Designing a nanobody against human ribosomal protein eL38

The target is human eL38, a small protein of the large ribosomal subunit. Its sequence is: MPRKIEEIKDFLLTARRKDAKSVKIKKNKDNVKFKVRCSRYLYTLVITDKEKAEKLKQSLPPGLAVKELK

The binder is a nanobody, whose binding loops are called CDR1, CDR2 and CDR3. It starts as: QVQLVETGGGLVQPGGSLRLSCTASGFTFSKYSMNWVRQAPGKGLEWLSGILGLLDVIYYADSVKGRFTISRDNAKNTLYLQMNSLQPDDTAVYFCAKASYPASVGPEAIDEFDYWGQGTQVTVSS

Co-folded model of the target and the binder:
Amino acid sequence: MPRKIEEIKDFLLTARRKDAKSVKIKKNKDNVKFKVRCSRYLYTLVITDKEKAEKLKQSLPPGLAVKELK
Amino acid sequence: QVQLVETGGGLVQPGGSLRLSCTASGFTFSKYSMNWVRQAPGKGLEWLSGILGLLDVIYYADSVKGRFTISRDNAKNTLYLQMNSLQPDDTAVYFCAKASYPASVGPEAIDEFDYWGQGTQVTVSS
């Protein structure tokens, strides 16, 4: 069941959880979606600022699997 | 060479305030997360606060939330910790630490801090 995250701060906290397994990044026409898979839920952050999205990608925890989708 | 130098420690009475500074050199300061960690006498390390590099997102430990304020001045390569309402159990050596990765903040990230200052003593006593 997907859950929406509204703020970058909260997405990063979720991505640092021990049960966070992977992040998928999808660039759309008008936004970039970041989805972090944890044990129970998939958490989604939507960013419209492409520059902030690139900074967020560089700020993801080391060791977390990251996949950029077409 | 990465160097971190803490200043601003000292003796203060309960209820008092101190502002710690950490001057950094040898790396692109704005790119990396910076953290404050303390060690009370005979105790382990306690992470207090961190600020992410690229996004400037700030986190606090529950024990200091509302009393301590982290900030950074990228033009001066300086990290700050404003400490208010100090109590005797805040007595510790306070360290600034550079994370090896932009996102490394928090108590579980301590093993990812690759450079530490020498620490500055804070003593809260009557």
């Amino acid at each position: 069941m997907p859950r929406k995250i509204e703020e970058i701060k909260d997405f990063l906290l979720t991505a640092r959880r021990k049960d966070a397994k992977s992040v998928k990044i999808k660039k759309n026409k008008d936004n970039v979606k970041f989805k972090v898979r944890c044990s129970r839920y998939l958490y989604t952050l939507v960013i419209t600022d492409k520059e902030k999205a690139e900074k967020l990608k560089q700020s993801l925890p080391p060791g977390l699997a990251v996949k950029e989708l077409k | 060479q990465v160097q971190l130098v803490e200043t601003g420690g000292g003796l203060v009475q309960p209820g008092g305030s101190l502002r710690l500074s950490c001057t950094a050199s040898g790396f692109t300061f704005s790119k990396y997360s910076m953290n404050w960690v303390r060690q009370a006498p005979g105790k382990g390390l306690e992470w207090l606060s961190g600020i992410l590099g690229l996004l400037d997102v700030i986190y606090y430990a529950d024990s200091v939330k509302g009393r301590f304020t982290i900030s950074r001045d990228n033009a001066k390569n300086t990290l700050y910790l404003q400490m208010n309402s100090l109590q005797p159990d805040d007595t510790a050596v306070y360290f600034c630490a550079k994370a090896s990765y932009p996102a490394s903040v928090g108590p579980e990230a301590i093993d990812e801090f690759d450079y530490w200052g020498q620490g500055t003593q804070v003593t809260v006593s009557s």

The site on the target comprises two helical stretches, Ile8 to Arg16 and Lys52 to Ser59, and the loop residues Pro61 and Pro62. Numbering runs sequentially along each chain rather than by an antibody scheme, and residues belong to the binder unless labelled as the target's. All structures and effects on binding here are computed, not measured.

The first variant, V57Y/E108W, underperforms the starting design in silico. It puts large aromatic side chains into CDR2 and CDR3. Neither design is placed reliably on the target, so contacts cannot explain the difference, and the start remains the running best.

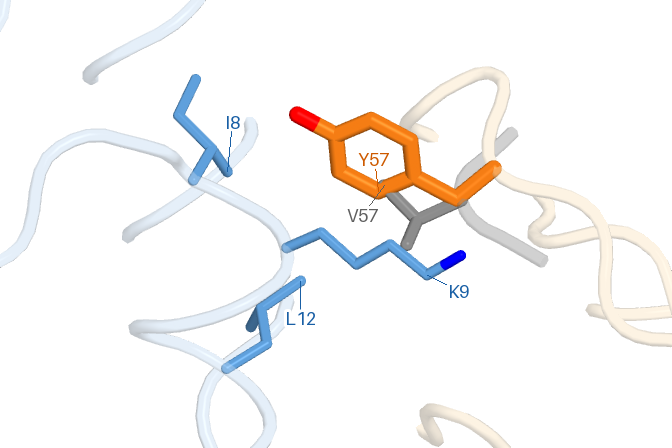
V57Y, with the old side chain in gray, the new one in orange, and target Ile8, Lys9 and Leu12 in blue. Each close-up shows one of several predicted models, with close polar atoms joined by dashes; the text counts only contacts that most of the models share.

With L52T/E108D, the modelled interface improves greatly, and this becomes the running best. The binder now has a well-defined pose, although Thr52 in CDR2 makes no consistent contact and Asp108 in CDR3 only grazes target Arg16. The smaller side chains may help the loops settle, but neither edit can be credited alone.

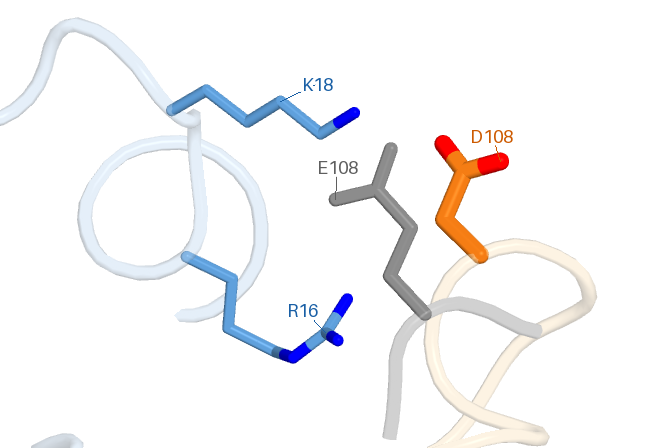
E108D beside target Arg16 and Lys18.

A103I/S104A, in CDR3, leaves predicted binding about the same. Ala103 rests against target Leu12 and Ser59. The larger isoleucine also reaches target Arg16 and Pro61, and its backbone hydrogen-bonds to that arginine. Position 104 stays peripheral. Tyr101 loses its own hydrogen bond to target Arg16, which may offset the gains, and the edits are dropped.

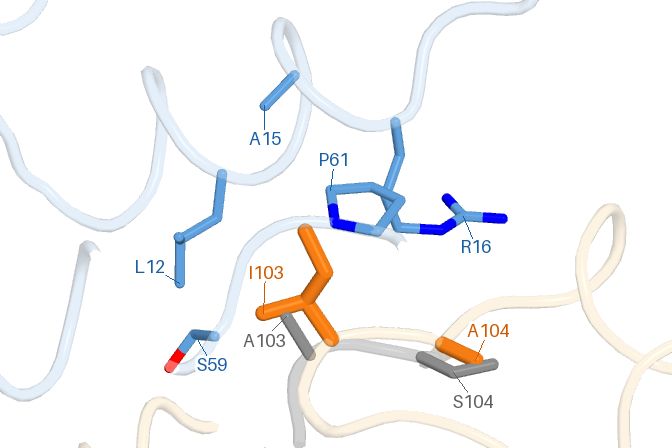
A103I/S104A with target Leu12, Arg16, Ser59 and Pro61.

V105I/P107E makes the modelled interaction much weaker. In the running best, the Val105 backbone hydrogen-bonds to target Arg16, while Pro107 has no lasting contact. The variant has no reliable pose. Proline restricts backbone motion, so its removal may loosen CDR3, though the two edits are not separated.

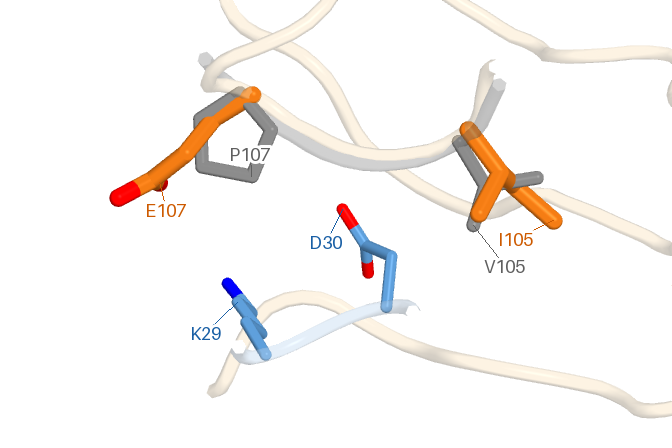
V105I/P107E near target Lys29 and Asp30, with the old binder overlaid on the new pose.

S104F/A109G has little effect in silico and is not kept. Where serine only brushes target Arg16, Phe104 bonds to it through the backbone and lies against target Leu13. Position 109, also in CDR3, remains marginal. Losses elsewhere may cancel the benefit: Leu54, Ile58 and Tyr101 give up interactions with target Gln58, Lys9 and Pro61, respectively.

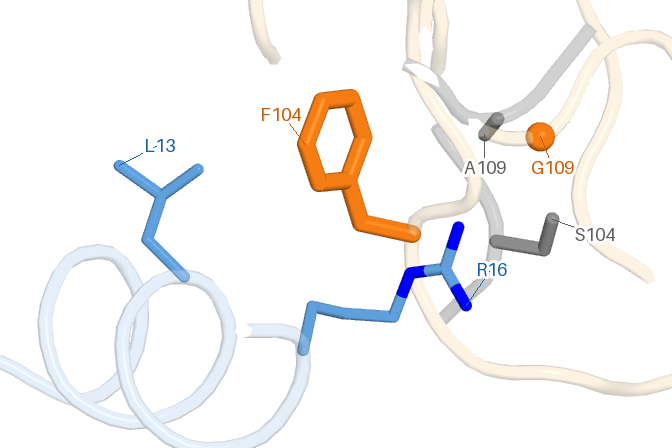
S104F/A109G beside target Leu13 and Arg16.

Y59D/V105Y is predicted to impair binding. Tyr59 in CDR2 lies against target Lys9 and Leu13 and hydrogen-bonds to the lysine's backbone. Aspartate lacks that reach and nonpolar surface, while tyrosine at 105 might disturb the backbone bond to target Arg16. Both explanations are tentative because the new pose is uncertain.

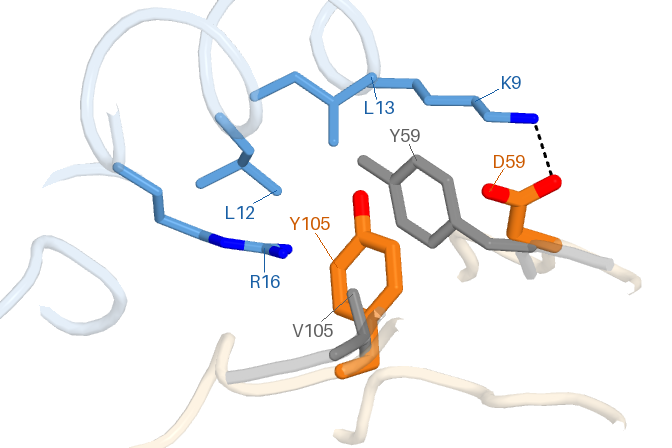
Y59D/V105Y with target Lys9, Leu12, Leu13 and Arg16.

With L54R/V105I, the modelled interface deteriorates sharply. Leu54 in CDR2 normally sits against target Lys55 and Gln58, and the variant cannot be placed with confidence. An arginine beside that lysine could be repelled, although the edit at 105 may also contribute.

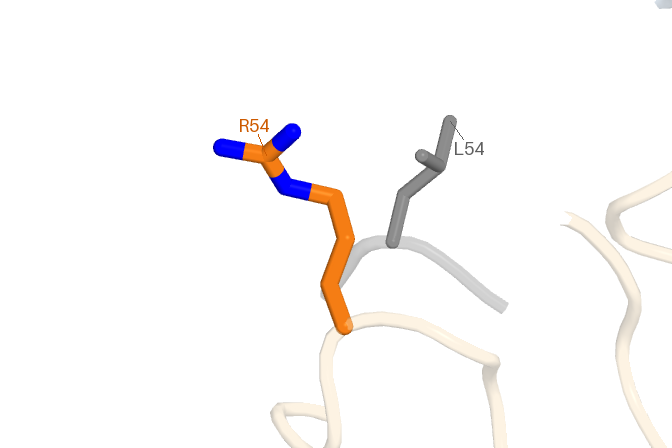
L54R, with the old binder overlaid on the new pose and no target residue close enough to draw.

G53S/A109Q underperforms the running best in silico. In CDR2, Ser53 loses glycine's faint contact with target Ser59. Gln109 presses against target Arg16, which alanine only skims, and the Ala103 backbone gains a bond to it. However, that arginine loses its hydrogen bond with Tyr101 and its salt bridge (a pairing of opposite charges) with Glu112. The new partners may be displacing more useful ones.

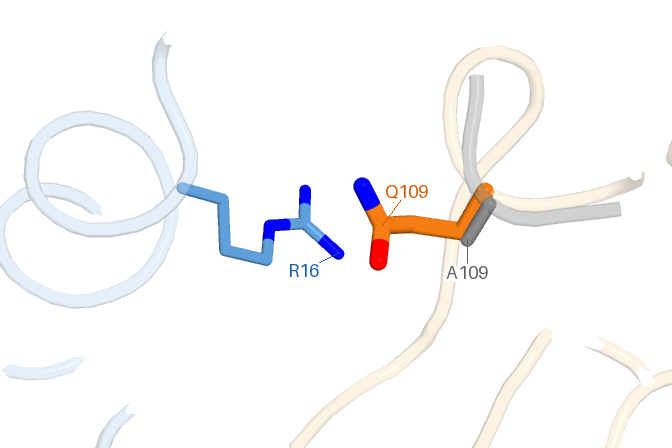
A109Q beside target Arg16.

Y101H/S104A is predicted to improve binding, and both edits are carried forward. Tyr101 hydrogen-bonds to target Arg16 and covers target Leu60, Pro61 and Pro62. The smaller histidine instead meets target Ser59 and Pro62 and hydrogen-bonds to the backbone of target Leu60. Ala104, like serine, hardly reaches target Arg16. Histidine's polar ring may suit the exposed backbone, but its contribution is not isolated.

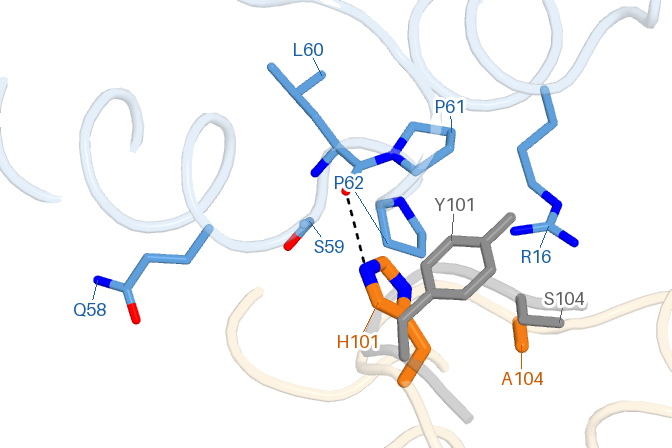
Y101H/S104A with target Arg16 and Gln58 through Pro62.

With M34V/H101Y, the modelled interaction gets stronger, giving a new running best. Position 34 in CDR1 makes no consistent contact before or after. The restored Tyr101 rests on target Pro61 and Pro62, and the backbones of Ala103 and Val105 gain hydrogen bonds to target Arg16. Val34 may help indirectly by changing how the loops are supported. Histidine is evidently not essential at 101.

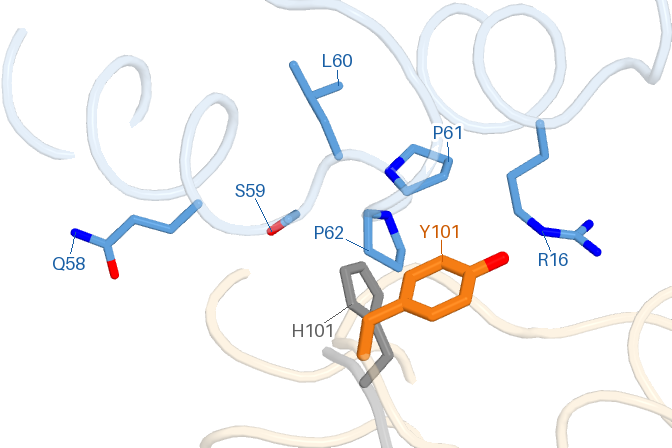
H101Y with target Arg16 and Gln58 through Pro62.

I58P/A103I performs about as well as the running best in silico and is set aside. Ile103 extends alanine's packing from target Ser59 to target Leu12, Arg16 and Pro61, and Leu55 gains contact with target Leu12. In exchange, position 58 in CDR2 loses its backbone bond to target Lys9, as does position 103 to target Arg16. Added packing and lost bonds may balance.

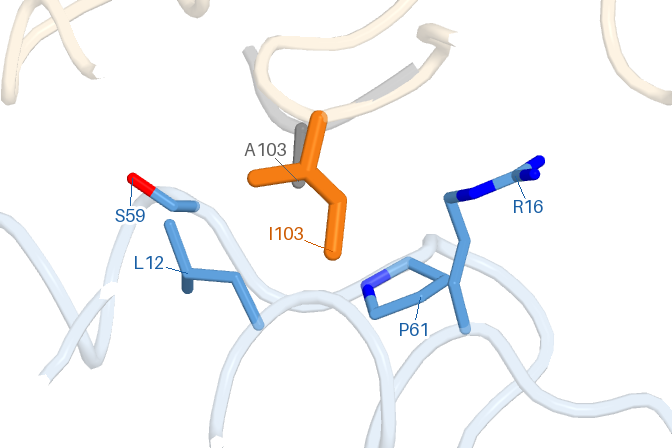
A103I among target Leu12, Arg16, Ser59 and Pro61.

F29L/D108S leaves the modelled interaction essentially unchanged and is not adopted. Neither residue at 29, in CDR1, engages the target steadily. Asp108, which by now forms a salt bridge with target Arg16, gives way to a serine that hydrogen-bonds to it. Tyr101 adds contacts with target Arg16 and Leu60, and Leu55 with target Ile8, perhaps compensating for the lost charge.

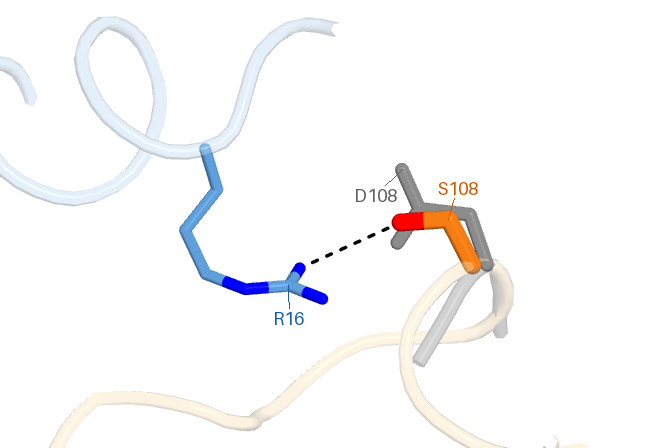
D108S beside target Arg16.

A104S/V105I makes no appreciable difference to predicted binding, so the running best stands. Position 104 remains marginal, and Ile105 keeps the backbone bond to target Arg16. That arginine swaps a bond with Ala103 for one with Tyr101, while packing increases at target Leu12 and Leu60. Isoleucine is tolerated here, which cautions against blaming it alone for the earlier setbacks.

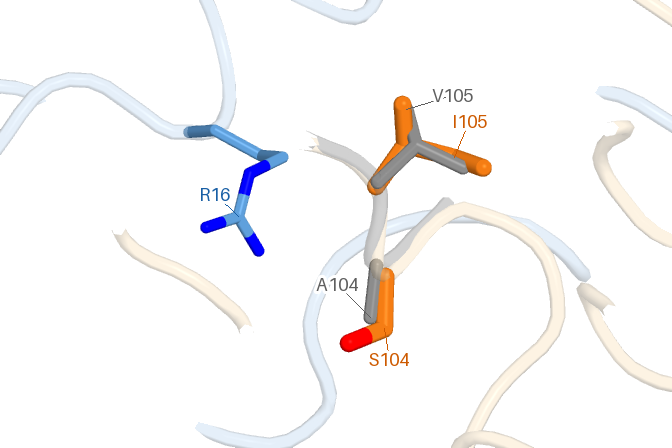
A104S/V105I beside target Arg16.

With V105I/F113L, the modelled interface deteriorates. Ile105 again keeps its backbone bond, and target Arg16 again swaps Ala103 for Tyr101. Position 113 in CDR3 has no stable target contact in either form, so the contacts do not explain the decline. Phe113 may support the loop from within.

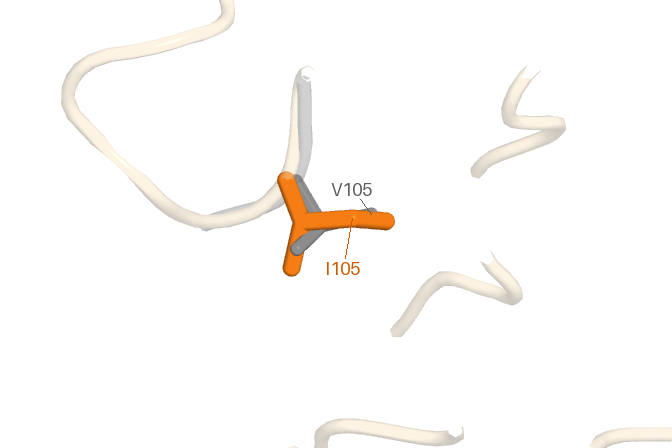
V105I, with no target residue close enough to draw.

L54T/Y101W weakens the modelled interaction. Thr54 retains target Lys55 but loses target Gln58. Trp101 spreads beyond the two prolines to target Arg16 and Leu60, and Leu55 reaches target Ile8. Yet Ala103 and Val105 both lose their backbone bonds to target Arg16, suggesting that the larger ring may crowd that network.

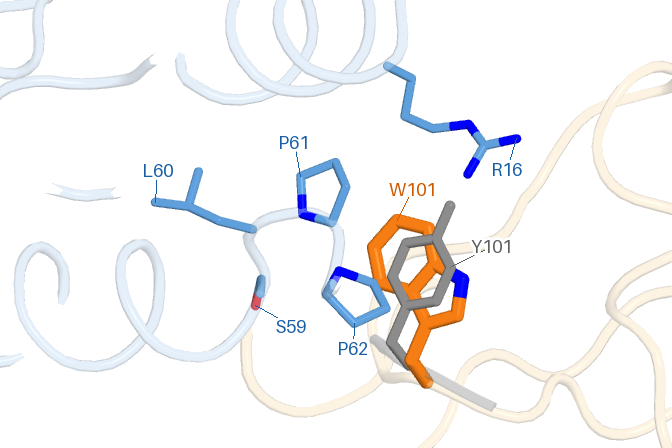
Y101W with target Arg16 and Ser59 through Pro62.

L55Y/A109E is predicted to impair binding severely. Leu55 in CDR2 fits against target Lys52, Lys55 and Leu56, whereas Ala109 scarcely meets target Arg16. The variant has no dependable pose. Tyrosine may be too bulky for the leucine's niche, or glutamate may disturb the arginine's existing partners despite its complementary charge.

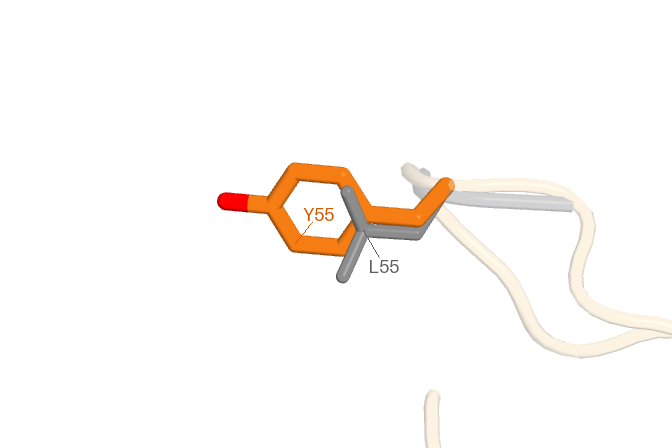
L55Y, with the old binder overlaid on the new pose and no target residue near enough to show.

I58P/A99G/A103I outperforms the running best in silico and replaces it. Ile103 again trades a backbone bond for packing across target Leu12, Arg16, Ser59 and Pro61, but this time Pro58 preserves the backbone bond to target Lys9. Since I58P/A103I alone is neutral on the same background, A99G makes the difference in this combination. Position 99 has no consistent target contact, so glycine probably acts by giving CDR3 room or flexibility.

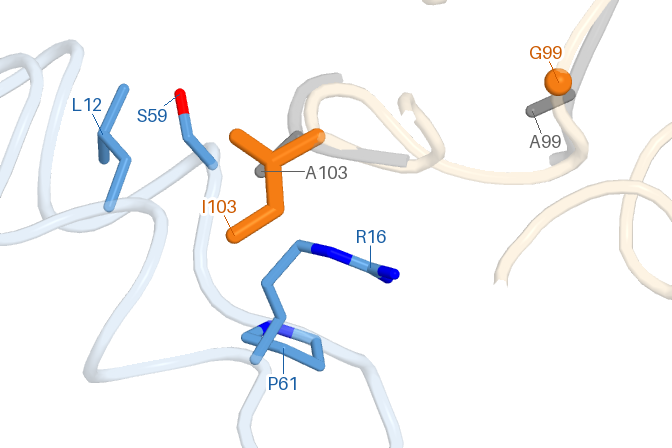
A99G/A103I with target Leu12, Arg16, Ser59 and Pro61.

This variant is the overall best. It carries M34V/L52T/I58P/A99G/A103I/S104A/E108D, has a confidently predicted interface and far outperforms the start in silico. Its sequence is: QVQLVETGGGLVQPGGSLRLSCTASGFTFSKYSVNWVRQAPGKGLEWLSGITGLLDVPYYADSVKGRFTISRDNAKNTLYLQMNSLQPDDTAVYFCAKGSYPIAVGPDAIDEFDYWGQGTQVTVSS

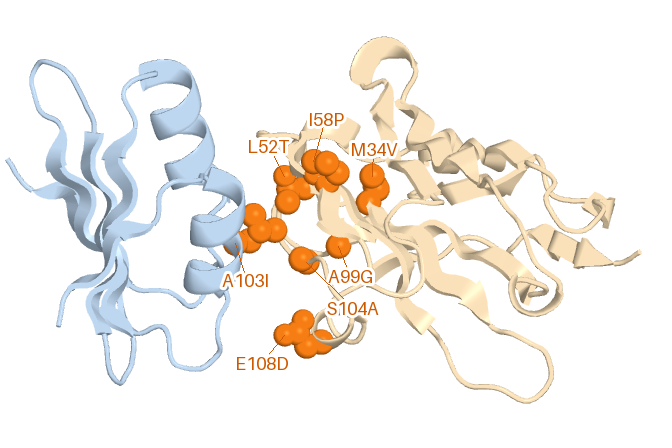
The final complex, with the target in pale blue, the binder in pale orange and side chains that differ from the start as orange spheres.

The predictions favor a largely nonpolar CDR2 against the target's helices, where leucines and the hydrocarbon stems of lysines offer packing surface. Leu54 and Leu55 cover the region around target Lys55, while Val57 and Tyr59 together cover target Lys9, Leu12 and Leu13. Tyr59 and the Pro58 backbone add hydrogen bonds to target Lys9.

In CDR3, they favor a moderate-sized ring at 101, tyrosine or histidine, against the target's proline loop, and Pro102 beside target Ser59. Isoleucine suits 103 when accompanied by Gly99 and Pro58. Target Arg16 is the polar hub, held by Tyr101, the Val105 backbone, Asp108 and Glu112, although serine appears workable at 108.

The predictions disfavor variants that replace Leu54, Leu55 or Tyr59, enlarge Ala109, put tryptophan at 101, or remove the possible loop supports Pro107 and Phe113. Each of those warnings comes from paired edits, so none is established alone. Overall, they favor adding packing only where the existing contacts, especially the network around target Arg16, can largely be preserved.